# Fitting a helical minibinder to a site of strands and loops

How can a helix cover greasy side chains while also satisfying the polar groups scattered among them? This is the problem posed by the DUF4412 domain-containing protein from Chitinophaga. Its strands and loops present leucine, isoleucine and aromatic residues alongside glutamine, histidine and arginine. Burying hydrocarbon is generally favorable, but burying a polar group without a partner carries a cost.

Target sequence: MMKRVTCLLIFSLFFLHGYSQAPVVKQGTTLKYIFSLHGQTVPIEFSVLHLTDTLVLGWKIRGLAGGTYIMVPAALQHAVKMNFIQPSPDVAINLKDDETFMIISTDAFRKLEKEHAFVYDNTVYNLKEREGNMLHVTAKDETTEWWILNNPDFPLVCRIKGSPFGIDCSLNDVK

Starting minibinder: PPLTEAEEAEIRAETALMTEDELIYEIMATSMRIAGGGLTPLERAQAYRYMELVNEAIAKKRAEQ

Computed backbone of the complex, before any changes:
């Protein structure tokens, strides 16, 4: 009867294991997410196709090729909006100079570090706590939560919970 | 209602011909379109209703094994 506690502890450690191994993102990295999309659980992969002053992400879903997102240097430095627009298969889209996808801008990350808050999508996000390699932030109304990789070179959004558009996700693996 | 009975019947006929992977792609694509903004209230309601119909088709595919 008491031996069941040991199984729960092992099970808990297994669930905490998933993203502690992802401190470095570079060209060639594959980011494996699980998305919760309006009643479906969908594994989606983002490949870092190019990482210089420009970031290019390609994405795939269950073997179906998507397109690519192109984030220009101005966006990576100064963006204040997260754009979830999906490129059509084999199409590359250039996000606007004030938009990113799955990463926050350098300016936003610096504000998060220094001021423990930043603005994205006309929404104030406040630092709630540091959780391992991630900074846990909540929107001012406390409904939307993001977990942002504590890496100034690649402040990846690793988890979204409570999104007002019904897009929640979690980073499961980095290869 | 966001869609007419005829429009819903057409969507059900089309989704019945799709694979589960194609139906999951439609859920993701429609979810991202909603999140991107720029939809009118009617277009948003239509997109949500579309996803309900796609989810029905997914459930049917899964029941068929």
């Amino acid at each position: 009867m008491m031996k069941r506690v040991t199984c729960l502890l092992i099970f808990s450690l297994f669930f905490l294991h998933g993203y502690s191994q992802a401190p470095v993102v570079k060209q060639g990295t594959t980011l494996k997410y699980i998305f919760s999309l309006h009643g479906q659980t969908v594994p989606i992969e983002f490949s870092v196709l190019h990482l210089t002053d420009t970031l290019v992400l390609g994405w795939k879903i269950r073997g179906l090729a998507g397109g690519t997102y192109i984030m220009v240097p101005a966006a990576l430095q100064h963006a204040v909006k997260m754009n979830f627009i999906q490129p059509s298969p084999d199409v590359a889209i250039n996000l606007k100079d004030d938009e990113t996808f799955m990463i926050i801008s350098t300016d936003a990350f610096r504000k998060l570090e220094k001021e423990h808050a930043f603005v994205y999508d006309n929404t104030v996000y406040n630092l709630k706590e540091r959780e391992g390699n991630m900074l846990h932030v909540t929107a001012k109304d406390e409904t939307t939560e993001w977990w942002i990789l504590n890496n100034p070179d690649f402040p990846l959004v690793c988890r979204i919970k409570g999104s007002p558009f019904g897009i929640d996700c979690s980073l499961n693996d980095v290869k | 209602p966001p869609l007419t009975e005829a429009e819903e019947a057409e969507i059900r006929a089309e989704t019945a011909l799709m694979t589960e992977d194609e139906l999951i792609y439609e859920i993701m694509a429609t979810s991202m379109r909603i999140a991107g903004g720029g939809l009118t209230p009617l277009e948003r309601a239509q997109a949500y209703r579309y996803m309900e119909l796609v989810n029905e088709a997914i459930a049917k595919k899964r029941a068929e094994q």

All structures and binding outcomes here are computational predictions, with nothing measured at the bench.

The 65-residue binder meets the target with its second helix, which includes positions 20 to 36, and its third, which includes positions 48 to 62. Each step makes replacements in the best design so far, called the reference, and is compared with it. Both chains have an Arg62, so watch which is meant.

## Step 1

Q: What do E20K and I27L do to the starting design?

A: The variant underperforms in silico, and the reference stays. Binder Glu20 forms a salt bridge with target Arg62, while binder Ile27 rests against target Leu37 and Gln40. Lysine plausibly turns attraction into repulsion, but the variant has no reliable pose, and leucine's share is unknown.

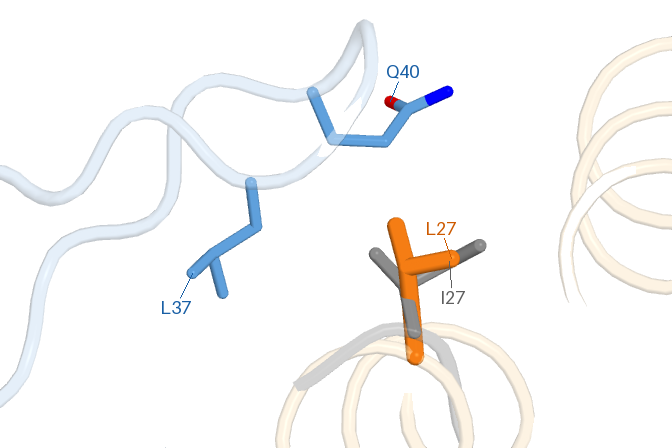
I27L beside target Leu37 and Gln40, with the old side chain gray, the new one orange and target residues blue. In every panel, a dashed line is a polar contact in that particular model; the discussion ignores those that don't recur across predictions.

## Step 2

Q: How does the binder fare with S31N and R62H?

A: It underperforms in silico, so neither is kept. In the reference, binder Ser31 fits against target Leu37 and Ile167, and binder Arg62 hydrogen-bonds to target Gln40. A larger polar group may suit those greasy neighbors poorly, and histidine may not reach Gln40, though the new geometry is uncertain.

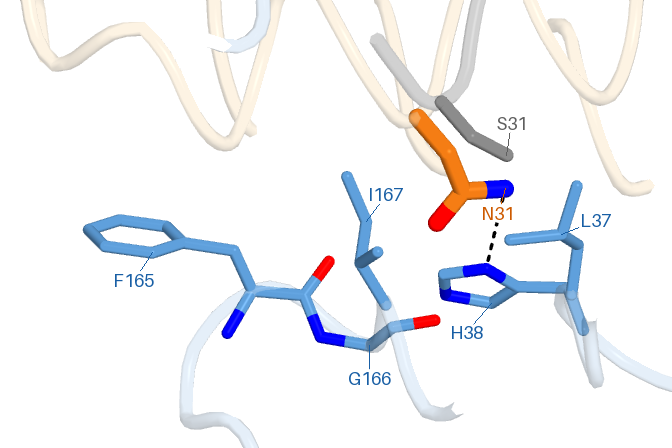
S31N with target Leu37, His38, Phe165 and Ile167.

## Step 3

Q: What about A35V together with I58H?

A: This pair underperforms in silico and is dropped. Binder Ala35 touches target Phe84, Phe165 and Ile167, a hydrophobic cluster in the loops, while binder Ile58 lies against target Gln40. Valine adds hydrocarbon and histidine introduces a polar ring. With no dependable model of the complex, neither can be singled out.

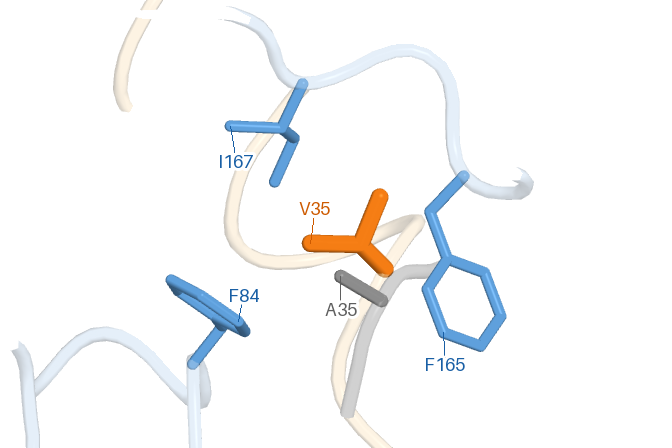
A35V with target Phe84, Phe165 and Ile167.

## Step 4

Q: Suppose the third helix receives N55R and I58L?

A: The result underperforms in silico, leaving the reference unchanged. Binder Asn55 hydrogen-bonds to target Gln40 and the backbone of target His38. Such bonds need precise spacing, so the much longer arginine is a reasonable suspect, although the variant cannot be placed with confidence.

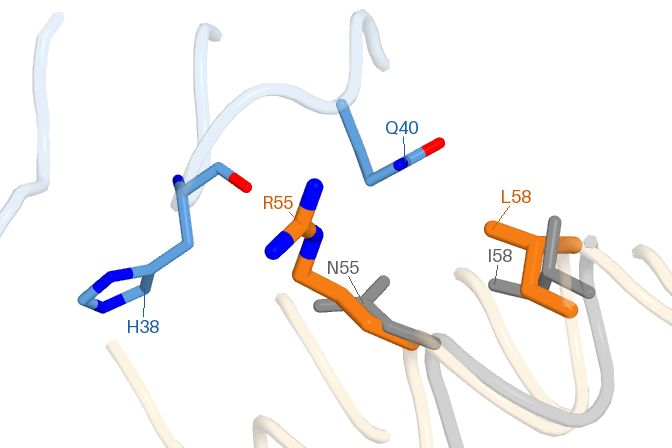
N55R and I58L near target His38 and Gln40.

## Step 5

Q: What follows from I24F and I27D?

A: In silico, the design underperforms and is set aside. Binder Ile24 covers target Gln40 and Val42, and binder Ile27 covers target Leu37 and Gln40. Phenylalanine could crowd these strand residues, and aspartate would bring a charge against hydrocarbon. Both ideas rest on the reference, since the new pose is unresolved.

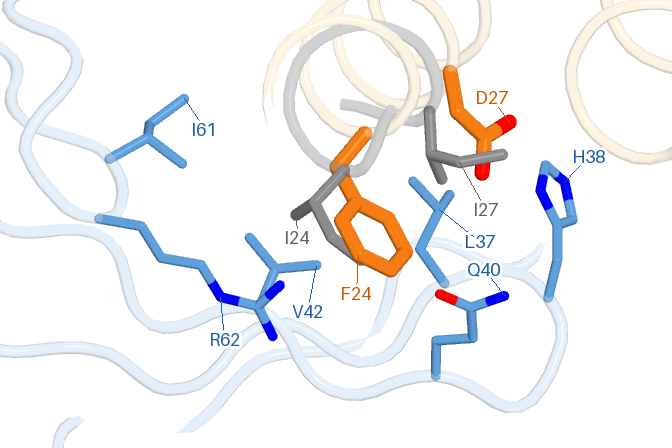
I24F and I27D with target Leu37, Gln40, Val42 and Ile61.

## Step 6

Q: How do E22Q and Y48H compare with the reference?

A: They perform about equally in silico and are not adopted. Binder position 22 makes no lasting target contact with either side chain. Binder Tyr48 leans on target His38, whereas histidine only grazes it, which suggests that this contact contributes little here.

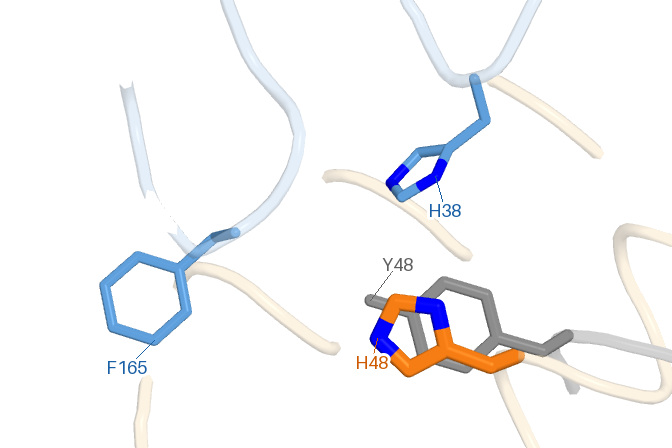
Y48H near target His38 and Phe165.

## Step 7

Q: What happens with A35I and M51Y?

A: The combination underperforms in silico, so the reference holds. Isoleucine adds considerable bulk where binder Ala35 meets target Phe84, Phe165 and Ile167. Tyrosine puts a rigid ring where flexible binder Met51 meets target His38. Either might fit badly, but no trustworthy pose emerges to tell them apart.

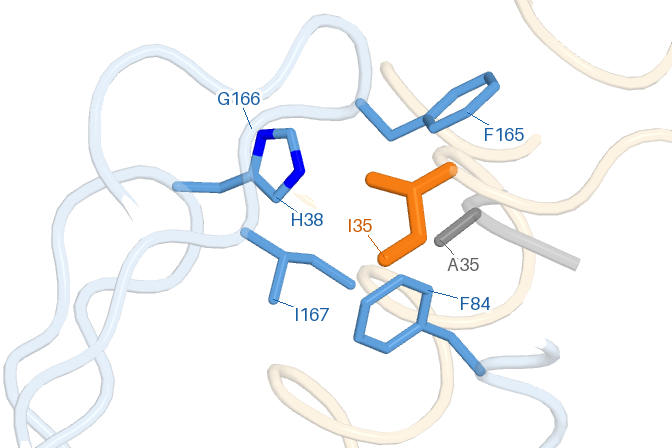
A35I laid onto the earlier design's pose, with target Phe84, Phe165 and Ile167.

## Step 8

Q: Where do Y25V and S31E lead?

A: They give a design that underperforms in silico and is discarded. Binder Tyr25 reaches target loop residues Ile61, Leu64 and Pro89 and hydrogen-bonds to target Gln86. Valine has neither that reach nor a hydroxyl, while glutamate at 31 would put charge near target Leu37 and Ile167. Both are plausible costs, though the variant's placement is uncertain.

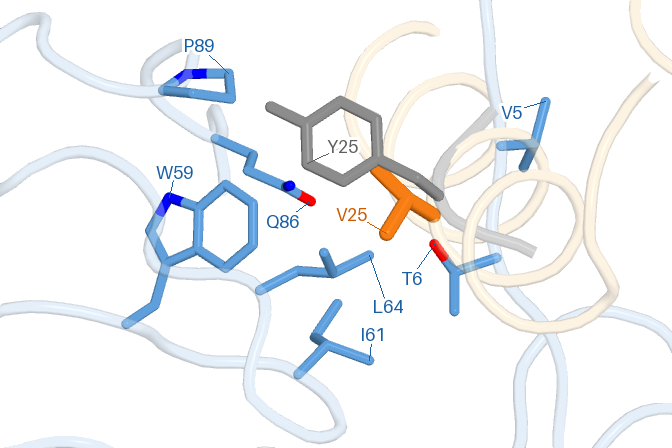
Y25V with target Trp59, Ile61, Leu64, Gln86 and Pro89.

## Step 9

Q: What is the effect of I27V and M32L?

A: The variant underperforms in silico and is not kept. Valine shortens the side chain facing target Leu37 and Gln40. Leucine is shorter and more branched than binder Met32, which extends among target Phe35, Phe84 and Gln86. The new contacts are unclear, but hydrophobicity alone seems insufficient for at least one position.

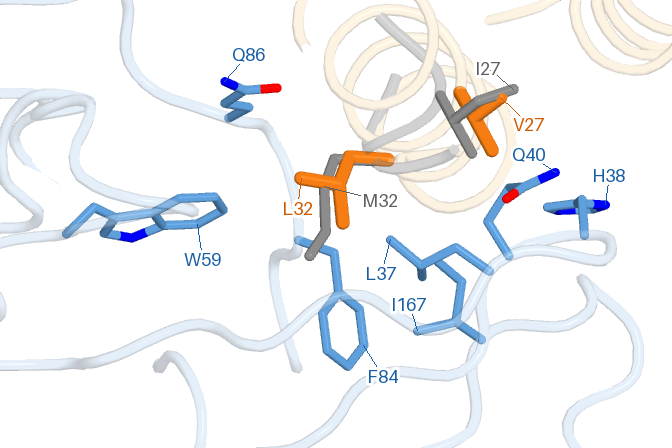
M32L and I27V with target Leu37, Gln40, Phe84 and Gln86.

## Step 10

Q: How does the design respond to I24M and S31L?

A: It underperforms in silico, and both are dropped. Methionine puts a flexible chain where binder Ile24 meets target Gln40 and Val42. Leucine matches the greasy character of target Leu37 and Ile167, but may need more room than binder Ser31 occupies. Without a settled pose, crowding remains an inference.

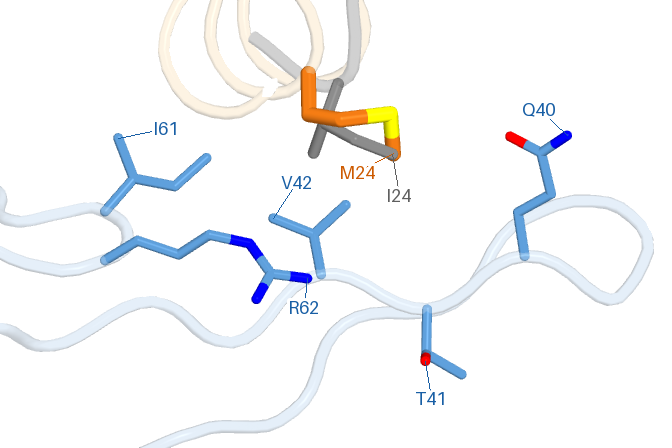
I24M with target Gln40, Val42, Ile61 and Arg62.

## Step 11

Q: What if neighboring positions change together, as I24F and Y25F?

A: The pair underperforms in silico, and the reference stands. Binder position 25 keeps its ring but loses the hydroxyl available to target Gln86, while position 24 gains bulk beside target Gln40 and Val42. No firm pose is obtained. I24F also appears in step 5, which casts suspicion on it without isolating it.

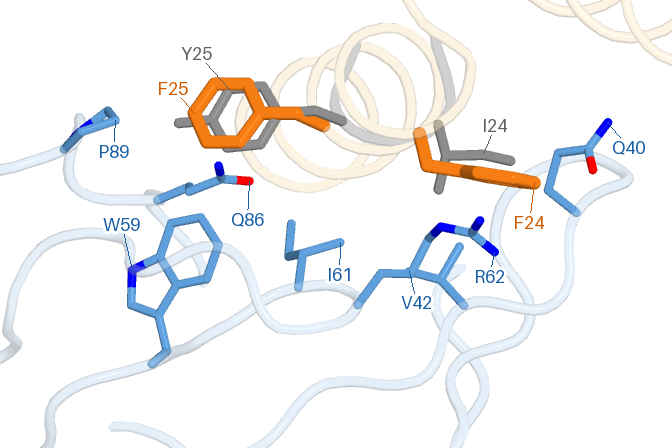
Y25F and I24F with target Gln40, Val42, Gln86 and Pro89.

## Step 12

Q: What comes of M32K and M51E?

A: This design underperforms by a wide margin in silico and is discarded. Binder Met32 lies among target Phe35, Phe84 and Gln86, and binder Met51 against target His38. Charged replacements would probably have to shed water to occupy these places, a costly exchange, although the predicted complex is too uncertain to show it.

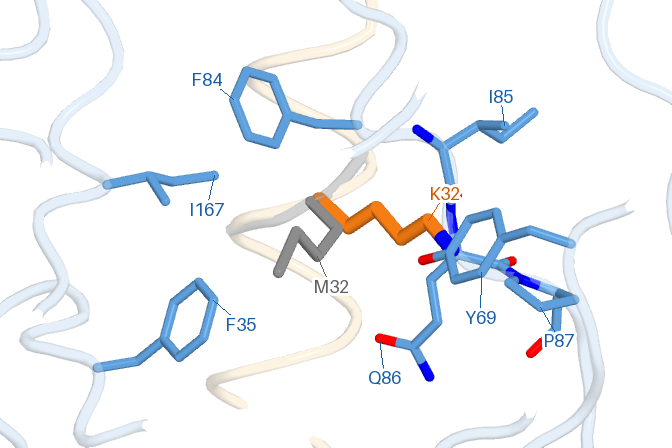
M32K laid onto the earlier design's pose, with target Phe35, Phe84 and Gln86.

## Step 13

Q: How do I24L and G36S fare?

A: The variant outperforms by a wide margin in silico and becomes the reference. Binder Leu24 keeps isoleucine's contacts with target Gln40 and Val42 and also reaches target Arg62. Binder Ser36 brushes target Ile85, where glycine has no steady contact.

Elsewhere, binder Asp21 now presses against target Arg62 and hydrogen-bonds to the backbone of target Gly63. Binder Tyr25 shifts its hydrogen bond from target Gln86 to Ser88, while binder Met28 and Ser31 lose target Trp59 and Ile167, respectively. Leucine generally favors a helix more than isoleucine does, and serine is less flexible than glycine, so either replacement may help by steadying the second helix.

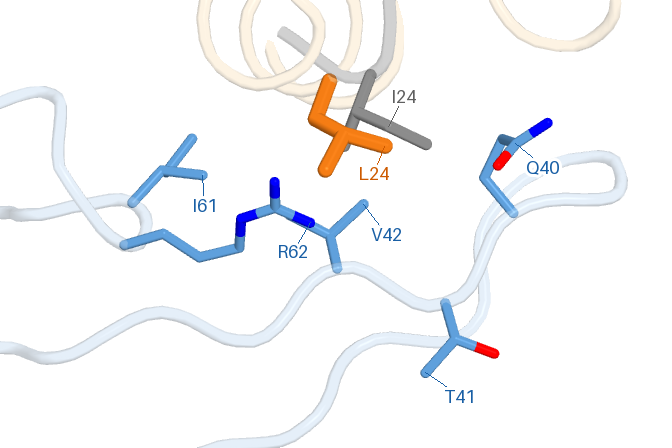
I24L with target Gln40, Val42, Ile61 and Arg62.

## Step 14

Q: What do A35V and E52D do to this reference?

A: Together they outperform it in silico, and both carry forward. Binder Ala35 now touches only target Phe165 and Ile167, and valine extends that coverage to Phe84. Binder Asp52 hydrogen-bonds to target His38, whereas the longer glutamate has no steady partner.

Either gain could matter. The contrast with step 3 shows that the outcome with A35V depends on its companion replacement, the surrounding sequence, or both.

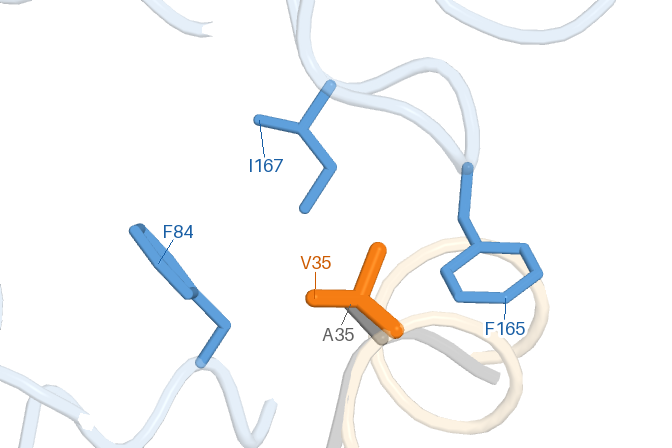
A35V beside target Phe84, Phe165 and Ile167.

## Step 15

Q: What about V35L with N55F?

A: The design underperforms heavily in silico, so binder Val35 and Asn55 stay. Leucine may overfill the space by target Phe84, Phe165 and Ile167. A phenylalanine side chain cannot reproduce asparagine's hydrogen bonds to target Gln40 and the His38 backbone. Neither explanation can be checked against a reliable pose.

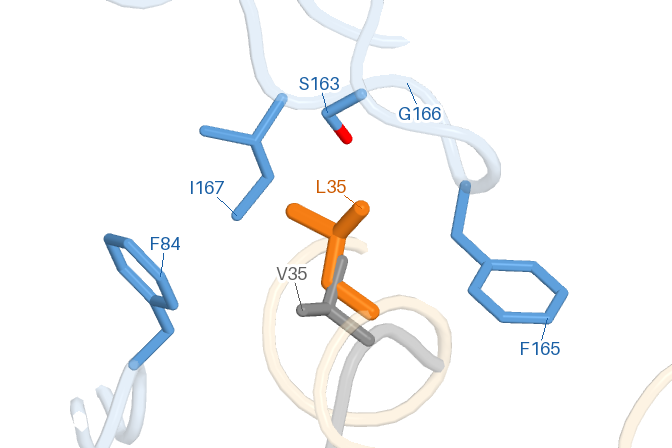
V35L laid onto the earlier design's pose, with target Phe84, Phe165 and Ile167.

## Step 16

Q: How does E20K fare when paired with I58V?

A: In silico the pair underperforms severely, and neither is retained. The salt bridge from binder Glu20 to target Arg62 gives way to positive charges sitting close together. Binder Val58 also scarcely reaches target Gln40, which isoleucine covers. Repulsion would fit step 1 as well, but the lost packing may contribute.

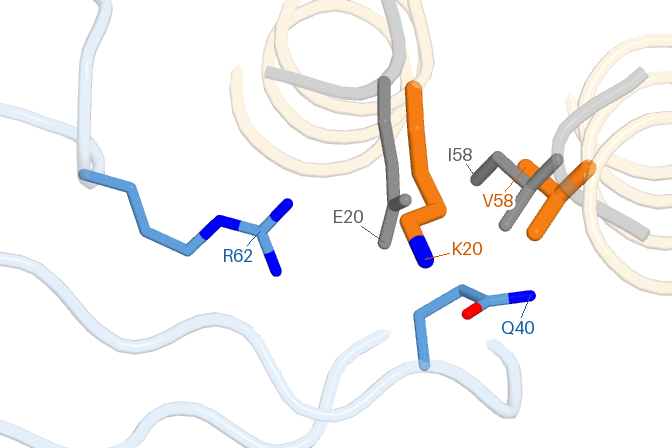
E20K and I58V with target Gln40 and Arg62.

## Step 17

Q: What results from E22F and Y25I?

A: This variant greatly underperforms in silico, leaving the reference in place. Binder position 22 touches target Leu64 with either side chain. Binder Ile25 keeps target Trp59 and Leu64 and adds Ile61, but loses tyrosine's contacts with target Gln86, Ser88 and Pro89, including the Ser88 hydrogen bond.

Among other shifts, binder Asp21 loses its bond to target Gly63. As in step 8, a shorter residue at 25 seems unable to span the target's loops.

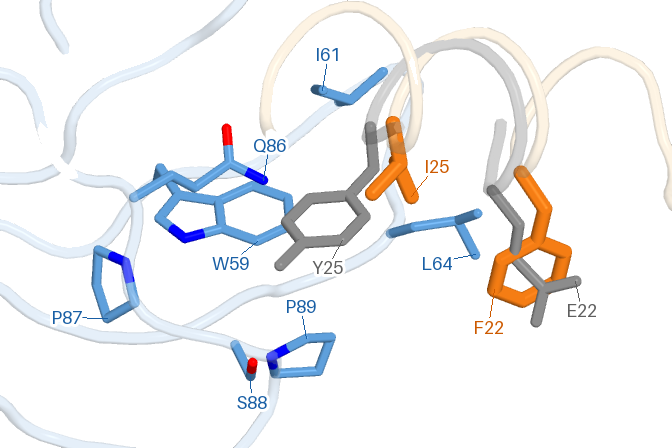
Y25I and E22F with target Trp59, Leu64, Gln86, Ser88 and Pro89.

## Step 18

Q: What happens with M28F and I58L?

A: The design outperforms in silico and becomes the reference. Binder Phe28 keeps methionine's contacts with target Phe35, Leu37 and Ile44, gives up Gln86, and adds Ile61 and Pro87. A broad ring plausibly fills this hydrophobic patch better. Binder Leu58 rests on target Gln40 as isoleucine does, and its contribution cannot be separated.

Nearby, binder Tyr25 loses target Leu64 and Gln86 but hydrogen-bonds to the Pro87 backbone. Binder Met32 gains contact with target Pro87, and binder Asp21 with target Leu64.

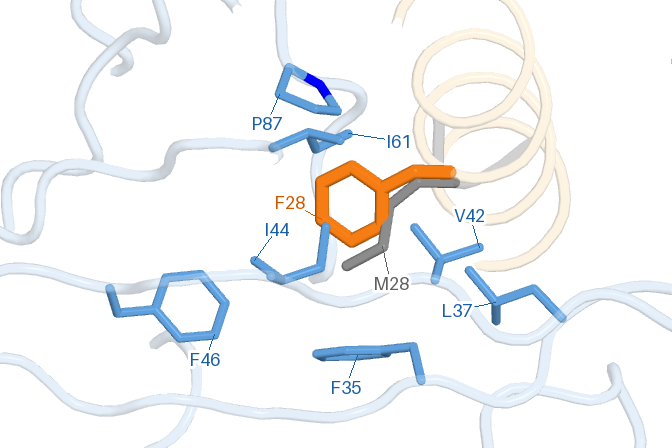
M28F with target Phe35, Leu37, Ile44, Ile61 and Pro87.

## The resulting design

The best of the series is the design from step 18, carrying I24L, M28F, A35V, G36S, E52D and I58L. It far outperforms the start in silico, and its interface is predicted with confidence.

Final sequence: PPLTEAEEAEIRAETALMTEDELLYEIFATSMRIVSGGLTPLERAQAYRYMDLVNEALAKKRAEQ

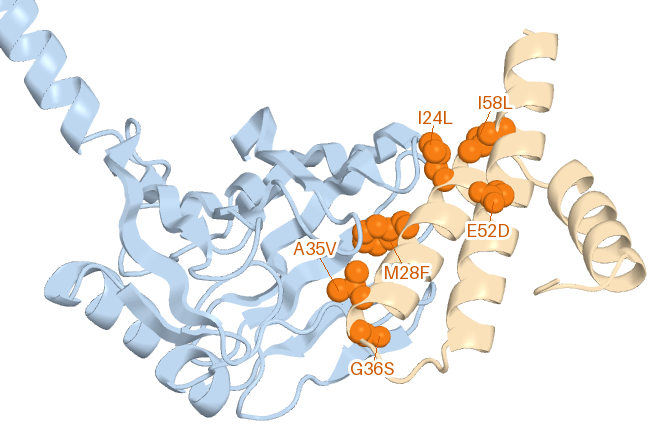
The whole final complex, with the target pale blue, the binder pale orange and side chains that differ from the start as orange spheres.

## What this target wants from a binder

The predictions favor a second helix with a closely fitted hydrophobic face. Binder Phe28 covers the target's strands around Phe35, Leu37 and Ile44, flanked by binder Leu24 and Ile27. Binder Met32 and Val35 meet the loop cluster around target Phe84 and Ile167, while binder Ser31 stays small. Binder Tyr25 supplies both a ring for packing and a hydroxyl for the loop around target Pro87.

At the edges, they favor acidic binder residues at 20 and 21, facing target Arg62. On the third helix, short polar Asp52 and Asn55 provide hydrogen bonds in the region of target His38 and Gln40, with binder Met51 and Leu58 packed alongside.

Because replacements come in pairs, the warnings for individual positions are inferences. On the binder, the predictions argue against positive charge at 20, charge at 27, 31 or 32, a ring at 24, a short aliphatic residue at 25, anything bulkier than valine at 35, and a large residue in place of Asn55.